The target is a DUF2190 family protein from Gammaproteobacteria. The binding site comprises its N-terminal segment, neighbouring strands and a loop rich in leucine and proline.

Target sequence: MSAVKIGKHFGNLFPKGVVQIVSPAENVNGLTIQTASIDPTSGYVNLYASETAPTITGDASTRCIFNGNGPAVANSHSQVLLPAPLFVPAGMGLWVTAGSWLPGTTATGSLAITWDLVA

The starting design is an 80-residue minibinder: DDDYEFDPSNPDYLFNVKMYIRNQARQEYGIYVESLSIYLEEYNEDDGSYIFRVEIYDLDGYVYYYTYRFDKDGWLYQLD

Predicted complex (target, then binder):
Amino acid sequence: MSAVKIGKHFGNLFPKGVVQIVSPAENVNGLTIQTASIDPTSGYVNLYASETAPTITGDASTRCIFNGNGPAVANSHSQVLLPAPLFVPAGMGLWVTAGSWLPGTTATGSLAITWDLVA
Amino acid sequence: DDDYEFDPSNPDYLFNVKMYIRNQARQEYGIYVESLSIYLEEYNEDDGSYIFRVEIYDLDGYVYYYTYRFDKDGWLYQLD
Repeated sequence: MSAVKIGKHFGNLFPKGVVQIVSPAENVNGLTIQTASIDPTSGYVNLYASETAPTITGDASTRCIFNGNGPAVANSHSQVLLPAPLFVPAGMGLWVTAGSWLPGTTATGSLAITWDLVA
Repeated sequence: DDDYEFDPSNPDYLFNVKMYIRNQARQEYGIYVESLSIYLEEYNEDDGSYIFRVEIYDLDGYVYYYTYRFDKDGWLYQLD
């Protein structure tokens, strides 16, 4: 298939800590993530969809729906693309985090995401 | 529907289109993108659509040319 929907809302994000993309209150009738790509340069990048925000970058109790995990080296092939649009029910928000598995290291990575809100 | 005002000429928005095309080139064609350039070839004011020309340079120095239509509703169509 050569046709794809690019969502009207977008984010080009290099998260530090927990970054909110869509609040639960903004997601009145549901949303569709139309495209998303993660480039985890160092560490991991997690995309969460939940009623409540993750409290830490590697939160295991919050619903992680998409992630990328990169090695600590440049030119990794760790880039990932969301394989299909993903519906997120009403009342759920979206957050992105970047975290590191290695103590004393700084996570780097990005999320490029587009979405549409259901009216 | 979503009533958010949409500007497909916004460079920050266009970056998302480029990232999608870059990742799809890898997934669909096995092209490992070194660089990707996107050019506005045409704007059709009757229906609000764009024609984009895309040049992809891969890691081995090969060049690929693609044409896309991007409509006012956010649909990206590969024409070739």

Its first helix lies across target Ile6, Phe10, Asn12 and Leu81, while its fourth strand pairs through backbone hydrogen bonds with target Ser2, Val4 and Ile6. All structures and effects on binding here are a model's predictions, plausible perhaps, but not measured. Each mutant is made from and compared with the reference, the best design up to that point.

## Mutant 1: position 75

Changing tryptophan 75 to glutamate is predicted to be deleterious. In the reference, this fourth-strand tryptophan covers target Ala3, Val4 and Lys5, whereas the mutant cannot be placed reliably. A short acidic side chain probably cannot replace the broad ring, even with a lysine nearby.

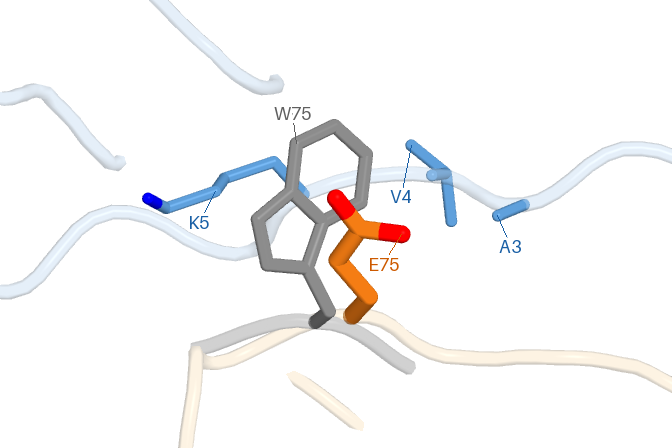
Tryptophan 75 (gray, the old side chain) to glutamate (orange, the new one), with target Ala3, Val4 and Lys5 in blue. Dashes in these pictures mark polar contacts in a single prediction; the text follows the consensus of the predictions, so the two can differ.

## Mutant 2: positions 1, 13 and 74

Combining aspartate 1 to tyrosine, tyrosine 13 to valine and glycine 74 to isoleucine gives a much poorer predicted binder. Binder Asp1 only grazes the target, but Tyr13 hydrogen-bonds to the backbone of target Ile6 and Gly7, and binder Gly74 pairs with that same isoleucine. No dependable pose remains. Lost tyrosine contacts or crowding at position 74 could be responsible, but the effects cannot be separated.

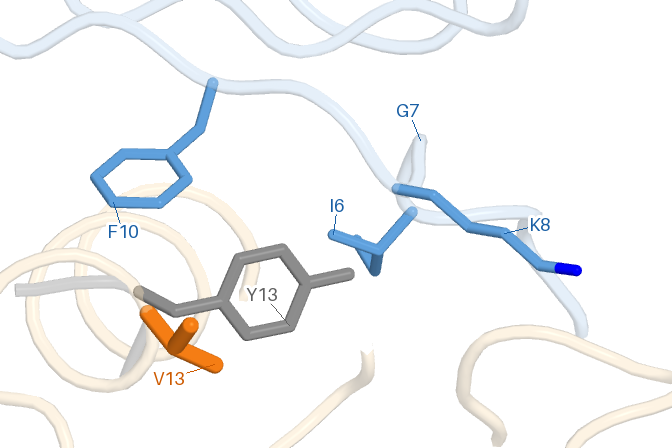
Tyrosine 13 to valine, overlaid on the earlier pose, with target Ile6, Gly7, Lys8 and Phe10.

## Mutant 3: position 20

Tyrosine 20 to alanine comes out ahead in the prediction. The helix tyrosine touches target Val4, Ile6, Thr35 and Leu81; alanine reaches only Ile6. Other contacts rearrange: binder Arg26 meets target Leu81 and binder Gln78 meets target Met1, while binder Met19 leaves target Ala112. The large ring may keep the helix from seating comfortably despite its contacts. This mutant becomes the reference.

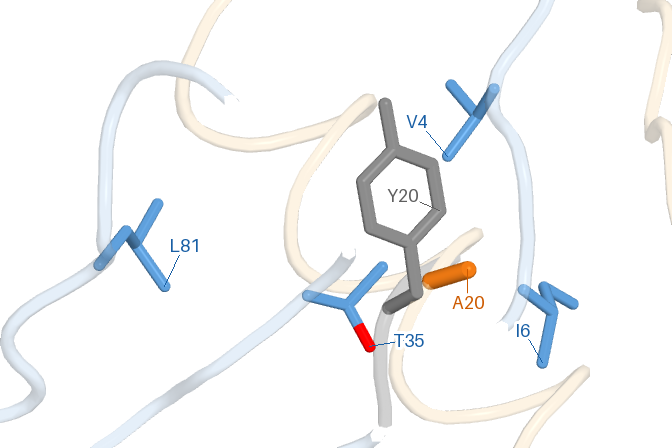
Tyrosine 20 to alanine, with target Val4, Ile6, Thr35 and Leu81.

## Mutant 4: position 75

Mutating tryptophan 75 to tyrosine is predicted to be neutral. Tyrosine still rests against target Lys5 but gives up Ala3 and Val4. Taken with the glutamate result, this suggests that a smaller aromatic ring supplies enough packing here. The reference keeps tryptophan.

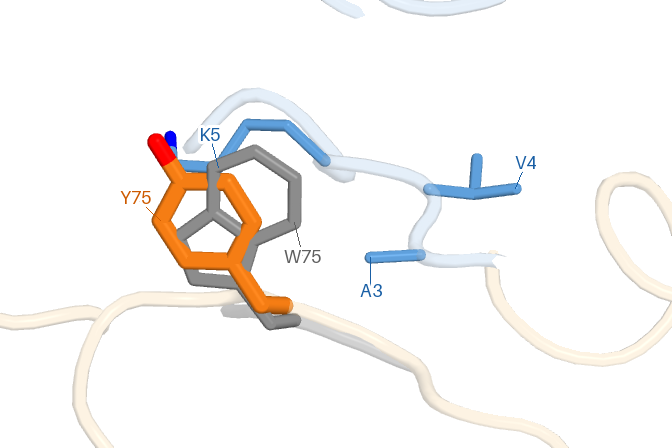
Tryptophan 75 to tyrosine, beside target Ala3, Val4 and Lys5.

## Mutant 5: position 76

Leucine 76 to histidine is predicted to destabilize the complex severely. The leucine's backbone hydrogen-bonds to that of target Val4; histidine has no lasting contact, and the binder adopts a different pose. Histidine has the same backbone groups, so its polar ring probably disrupts the packing that supports the strand pairing.

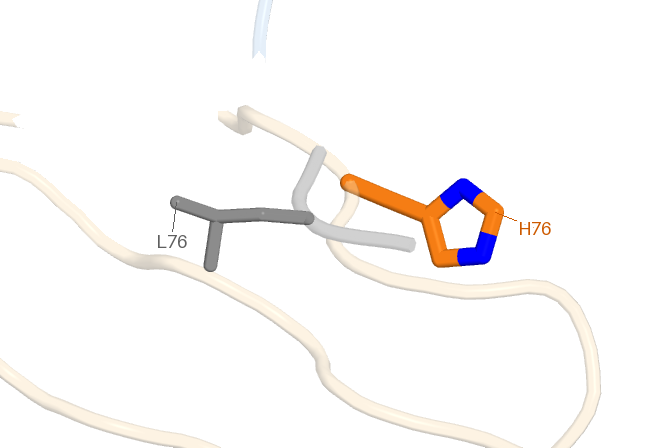
Leucine 76 to histidine, with the old binder overlaid on the new pose and no target residue near enough to draw.

## Mutant 6: position 70

With phenylalanine 70 to arginine, the design comes out behind in the prediction. The phenylalanine reaches from the binder's third strand to target Ile6, while arginine finds no consistent partner. A charged group is presumably a poor neighbour for this hydrophobic side chain.

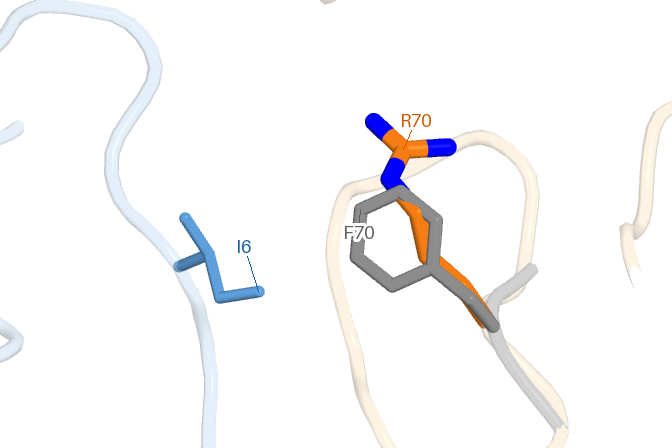
Phenylalanine 70 to arginine, near target Ile6.

## Mutant 7: positions 75, 77 and 78

Together, tryptophan 75 to glutamine, tyrosine 77 to glutamine and glutamine 78 to methionine are predicted to be strongly deleterious. Position 75 retains only target Lys5, positions 77 and 78 loosen their hold on target Ala3 and Met1, and the pose shifts. Stripping both aromatic rings from the fourth strand is a plausible cause, though no single mutation can be blamed.

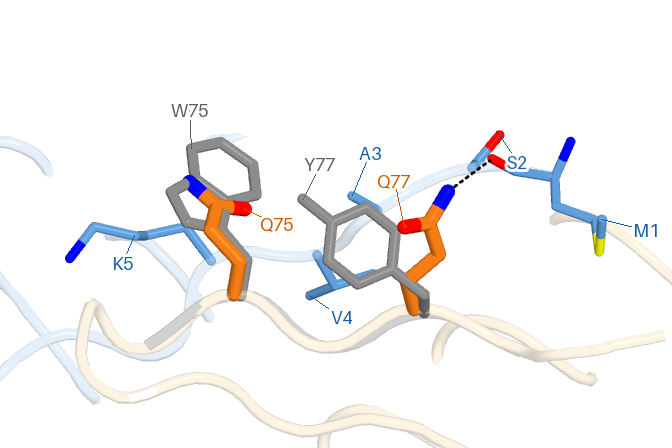
Tryptophan 75 and tyrosine 77 to glutamine, along target Met1 through Lys5.

## Mutant 8: position 13

Tyrosine 13 to tryptophan yields a poorer predicted binder. In the current reference, the tyrosine lies against target Phe10 from the start of the helix. Tryptophan holds no persistent contact, perhaps because its larger ring fits this spot badly. A new contact between binder Tyr77 and target Met1 does not make up the difference.

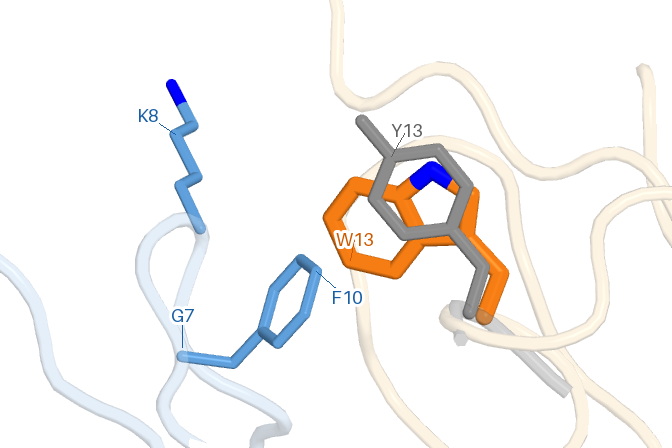
Tyrosine 13 to tryptophan, with target Gly7, Lys8 and Phe10.

## Mutant 9: positions 13, 60 and 77

The combination of tyrosine 13 to arginine, aspartate 60 to tyrosine and tyrosine 77 to threonine comes out level in the prediction. Arginine preserves the contact with target Phe10 and adds a hydrogen bond to the backbone of target Gly7. Loop position 60 has no stable contact either way, and threonine only brushes target Ala3, where tyrosine packs. A gain and a loss may cancel. None of these mutations is carried forward from this mutant.

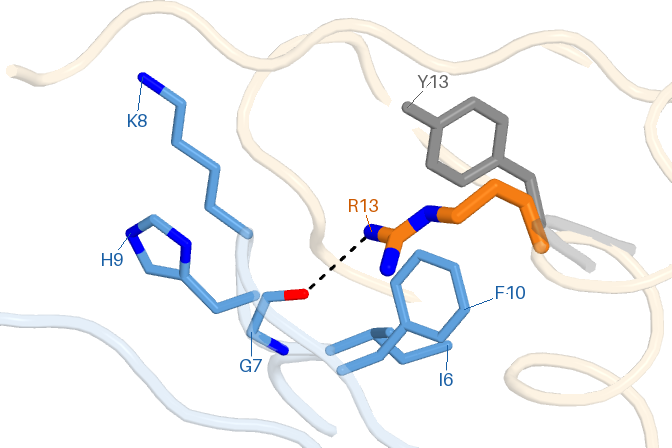
Tyrosine 13 to arginine, with target Ile6 through Phe10.

## Mutant 10: position 16

Changing asparagine 16 to alanine is predicted to destabilize the complex. The asparagine sits against target Phe10 and Thr114, which alanine scarcely reaches. Binder Val17 and Ala20 also lose target Ile6, suggesting that the asparagine helps position this stretch of helix.

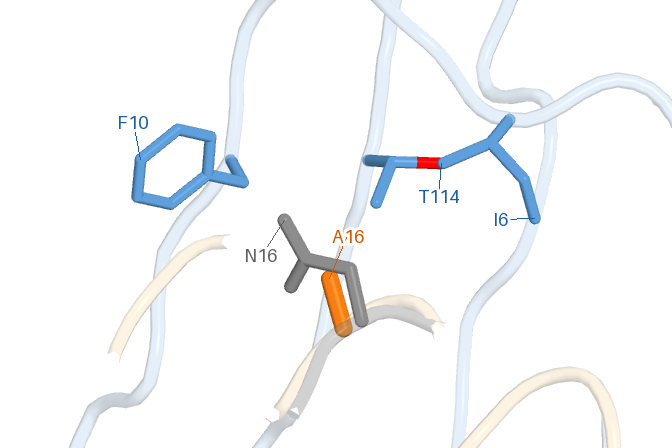
Asparagine 16 to alanine, with target Ile6, Phe10 and Thr114.

## Mutant 11: positions 15, 23 and 70

Phenylalanine 15 to glutamine, asparagine 23 to arginine and phenylalanine 70 to leucine together make a better predicted binder. Position 23 trades target Gln79 and Leu81 for Val4 and Pro83. Positions 15 and 70 now only skim target Asn12 and Ile6, respectively. Meanwhile, binder Asp12 gains a hydrogen bond to target Asn12, and binder Met19 settles against target Thr35 and Ala36. Removing bulky rings may let the helix adjust, but this mutant cannot assign the credit. All three mutations enter the reference.

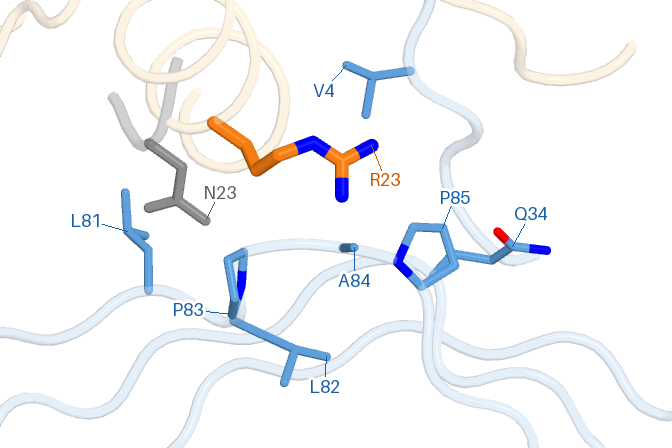
Asparagine 23 to arginine, with target Val4, Gln34 and Leu81 through Pro85.

## Mutant 12: position 24

Glutamine 24 to arginine falls far behind in the prediction. The helix glutamine packs against target Val4, whereas arginine makes only glancing contact with target Met1, Ser2 and Val4. A longer, charged side chain may be hard to accommodate beside the valine, and new contacts elsewhere, including a salt bridge from binder Asp2 to target Lys8, do not compensate.

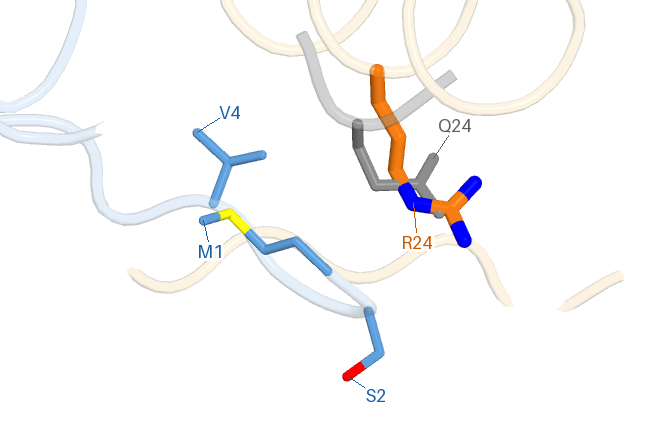
Glutamine 24 to arginine, with target Met1, Ser2 and Val4.

## Mutant 13: position 23

Reverting arginine 23 to asparagine is predicted to be neutral. The side chain leaves target Val4 and Pro83 for Leu81, and the pose shifts. The gain in mutant 11 therefore seems not to require arginine, which points to position 15, position 70 or both. The reference retains Arg23.

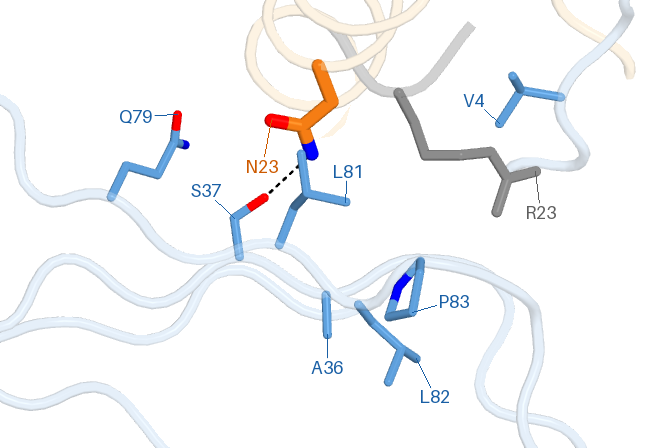
Arginine 23 to asparagine, with target residues including Val4, Gln79, Leu81 and Pro83.

## Mutant 14: positions 16, 20 and 77

Introducing asparagine 16 to tyrosine, alanine 20 to leucine and tyrosine 77 to phenylalanine is predicted to destabilize the complex greatly. In the reference, position 16 faces target Phe10 and Thr114, position 20 faces target Val4 and Ile6, and position 77 meets target Ala3. The mutant has no trustworthy pose. Added bulk on the helix seems a likelier cause than the loss of a hydroxyl at 77, although neither is tested alone.

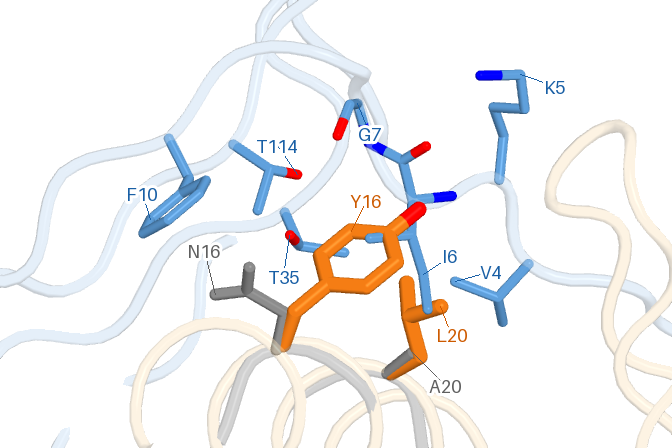
Asparagine 16 to tyrosine and alanine 20 to leucine, overlaid on the earlier pose near target Val4, Ile6, Phe10 and Thr114.

## Mutant 15: position 3

Aspartate 3 to tyrosine produces a far poorer predicted binder. This loop aspartate barely reaches target Lys8, yet the mutant cannot be positioned with confidence. Attraction between the opposite charges might contribute, but the contacts do not explain so large an effect.

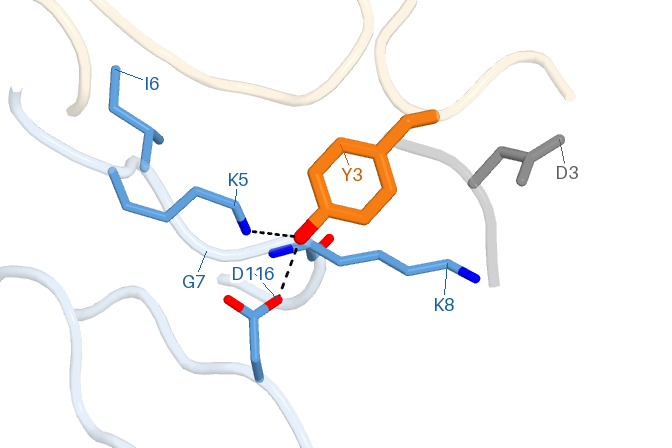
Aspartate 3 to tyrosine, with target Lys5 through Lys8 and Asp116.

## Mutant 16: position 16

Mutating asparagine 16 to aspartate is predicted to be highly deleterious. Aspartate stays against target Thr114 but loses Phe10. Because the two side chains are nearly the same size, charge is the likely problem: a carboxylate is costly to shield from water without a suitable partner. Alanine, which is smaller but uncharged, costs less in its own comparison.

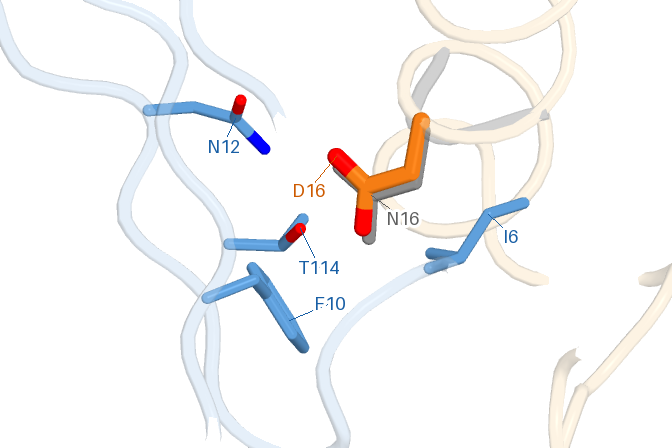
Asparagine 16 to aspartate, with target Ile6, Phe10, Asn12 and Thr114.

## Mutant 17: position 13

On its own, tyrosine 13 to arginine is predicted to be beneficial. Arginine maintains the packing against target Phe10 and adds a hydrogen bond to the backbone of target Gly7. Its flexible stem and hydrogen-donating tip seem to suit a spot that rigid tryptophan does not. In mutant 9, the accompanying mutations or the different reference may mask this benefit. The mutation is kept.

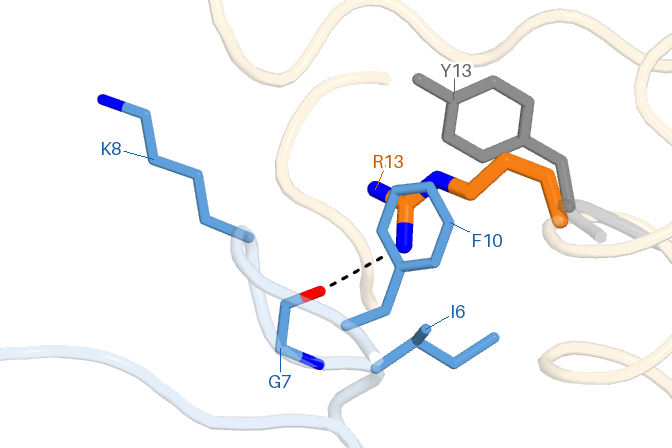
Tyrosine 13 to arginine, with target Ile6, Gly7, Lys8 and Phe10.

## The final design

Mutant 17 is the best overall and a much better predicted binder than the start, with a confidently modelled interface. It carries tyrosine 13 to arginine, phenylalanine 15 to glutamine, tyrosine 20 to alanine, asparagine 23 to arginine and phenylalanine 70 to leucine.

Final sequence: DDDYEFDPSNPDRLQNVKMAIRRQARQEYGIYVESLSIYLEEYNEDDGSYIFRVEIYDLDGYVYYYTYRLDKDGWLYQLD

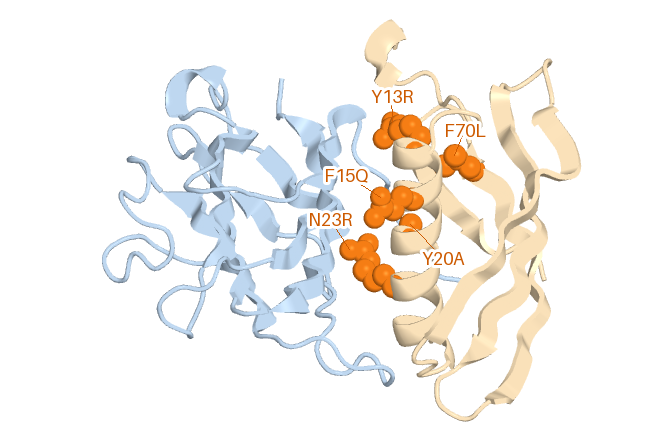
The whole final complex, with the target pale blue, the binder pale orange and side chains that differ from the start as orange spheres.

## What this target wants

The predictions favor a binder that holds the target's N-terminal segment, especially Val4 and Ile6, with both a strand and a helix. On the binder strand, Gly74 and Leu76 provide the backbone pairing, and position 75 does well with either tryptophan or tyrosine. Nearby position 70 appears to prefer a hydrophobic residue, phenylalanine or leucine.

On the binder helix, they favor a small alanine at 20, neutral amides at 16 and 24, and arginine at 13 to reach target Gly7 and Phe10. Position 23 accepts arginine or asparagine. Binder Asp12 and Met19 also contact the target's strands in the model, though neither is tested by mutation.

The predictions argue against glutamate at 75, histidine at 76, arginine at 24 or 70, aspartate or alanine at 16, tryptophan at 13 and tyrosine at 3. Less certainly, they also disfavor removing both aromatic rings from the pairing strand or enlarging positions 16 and 20 together.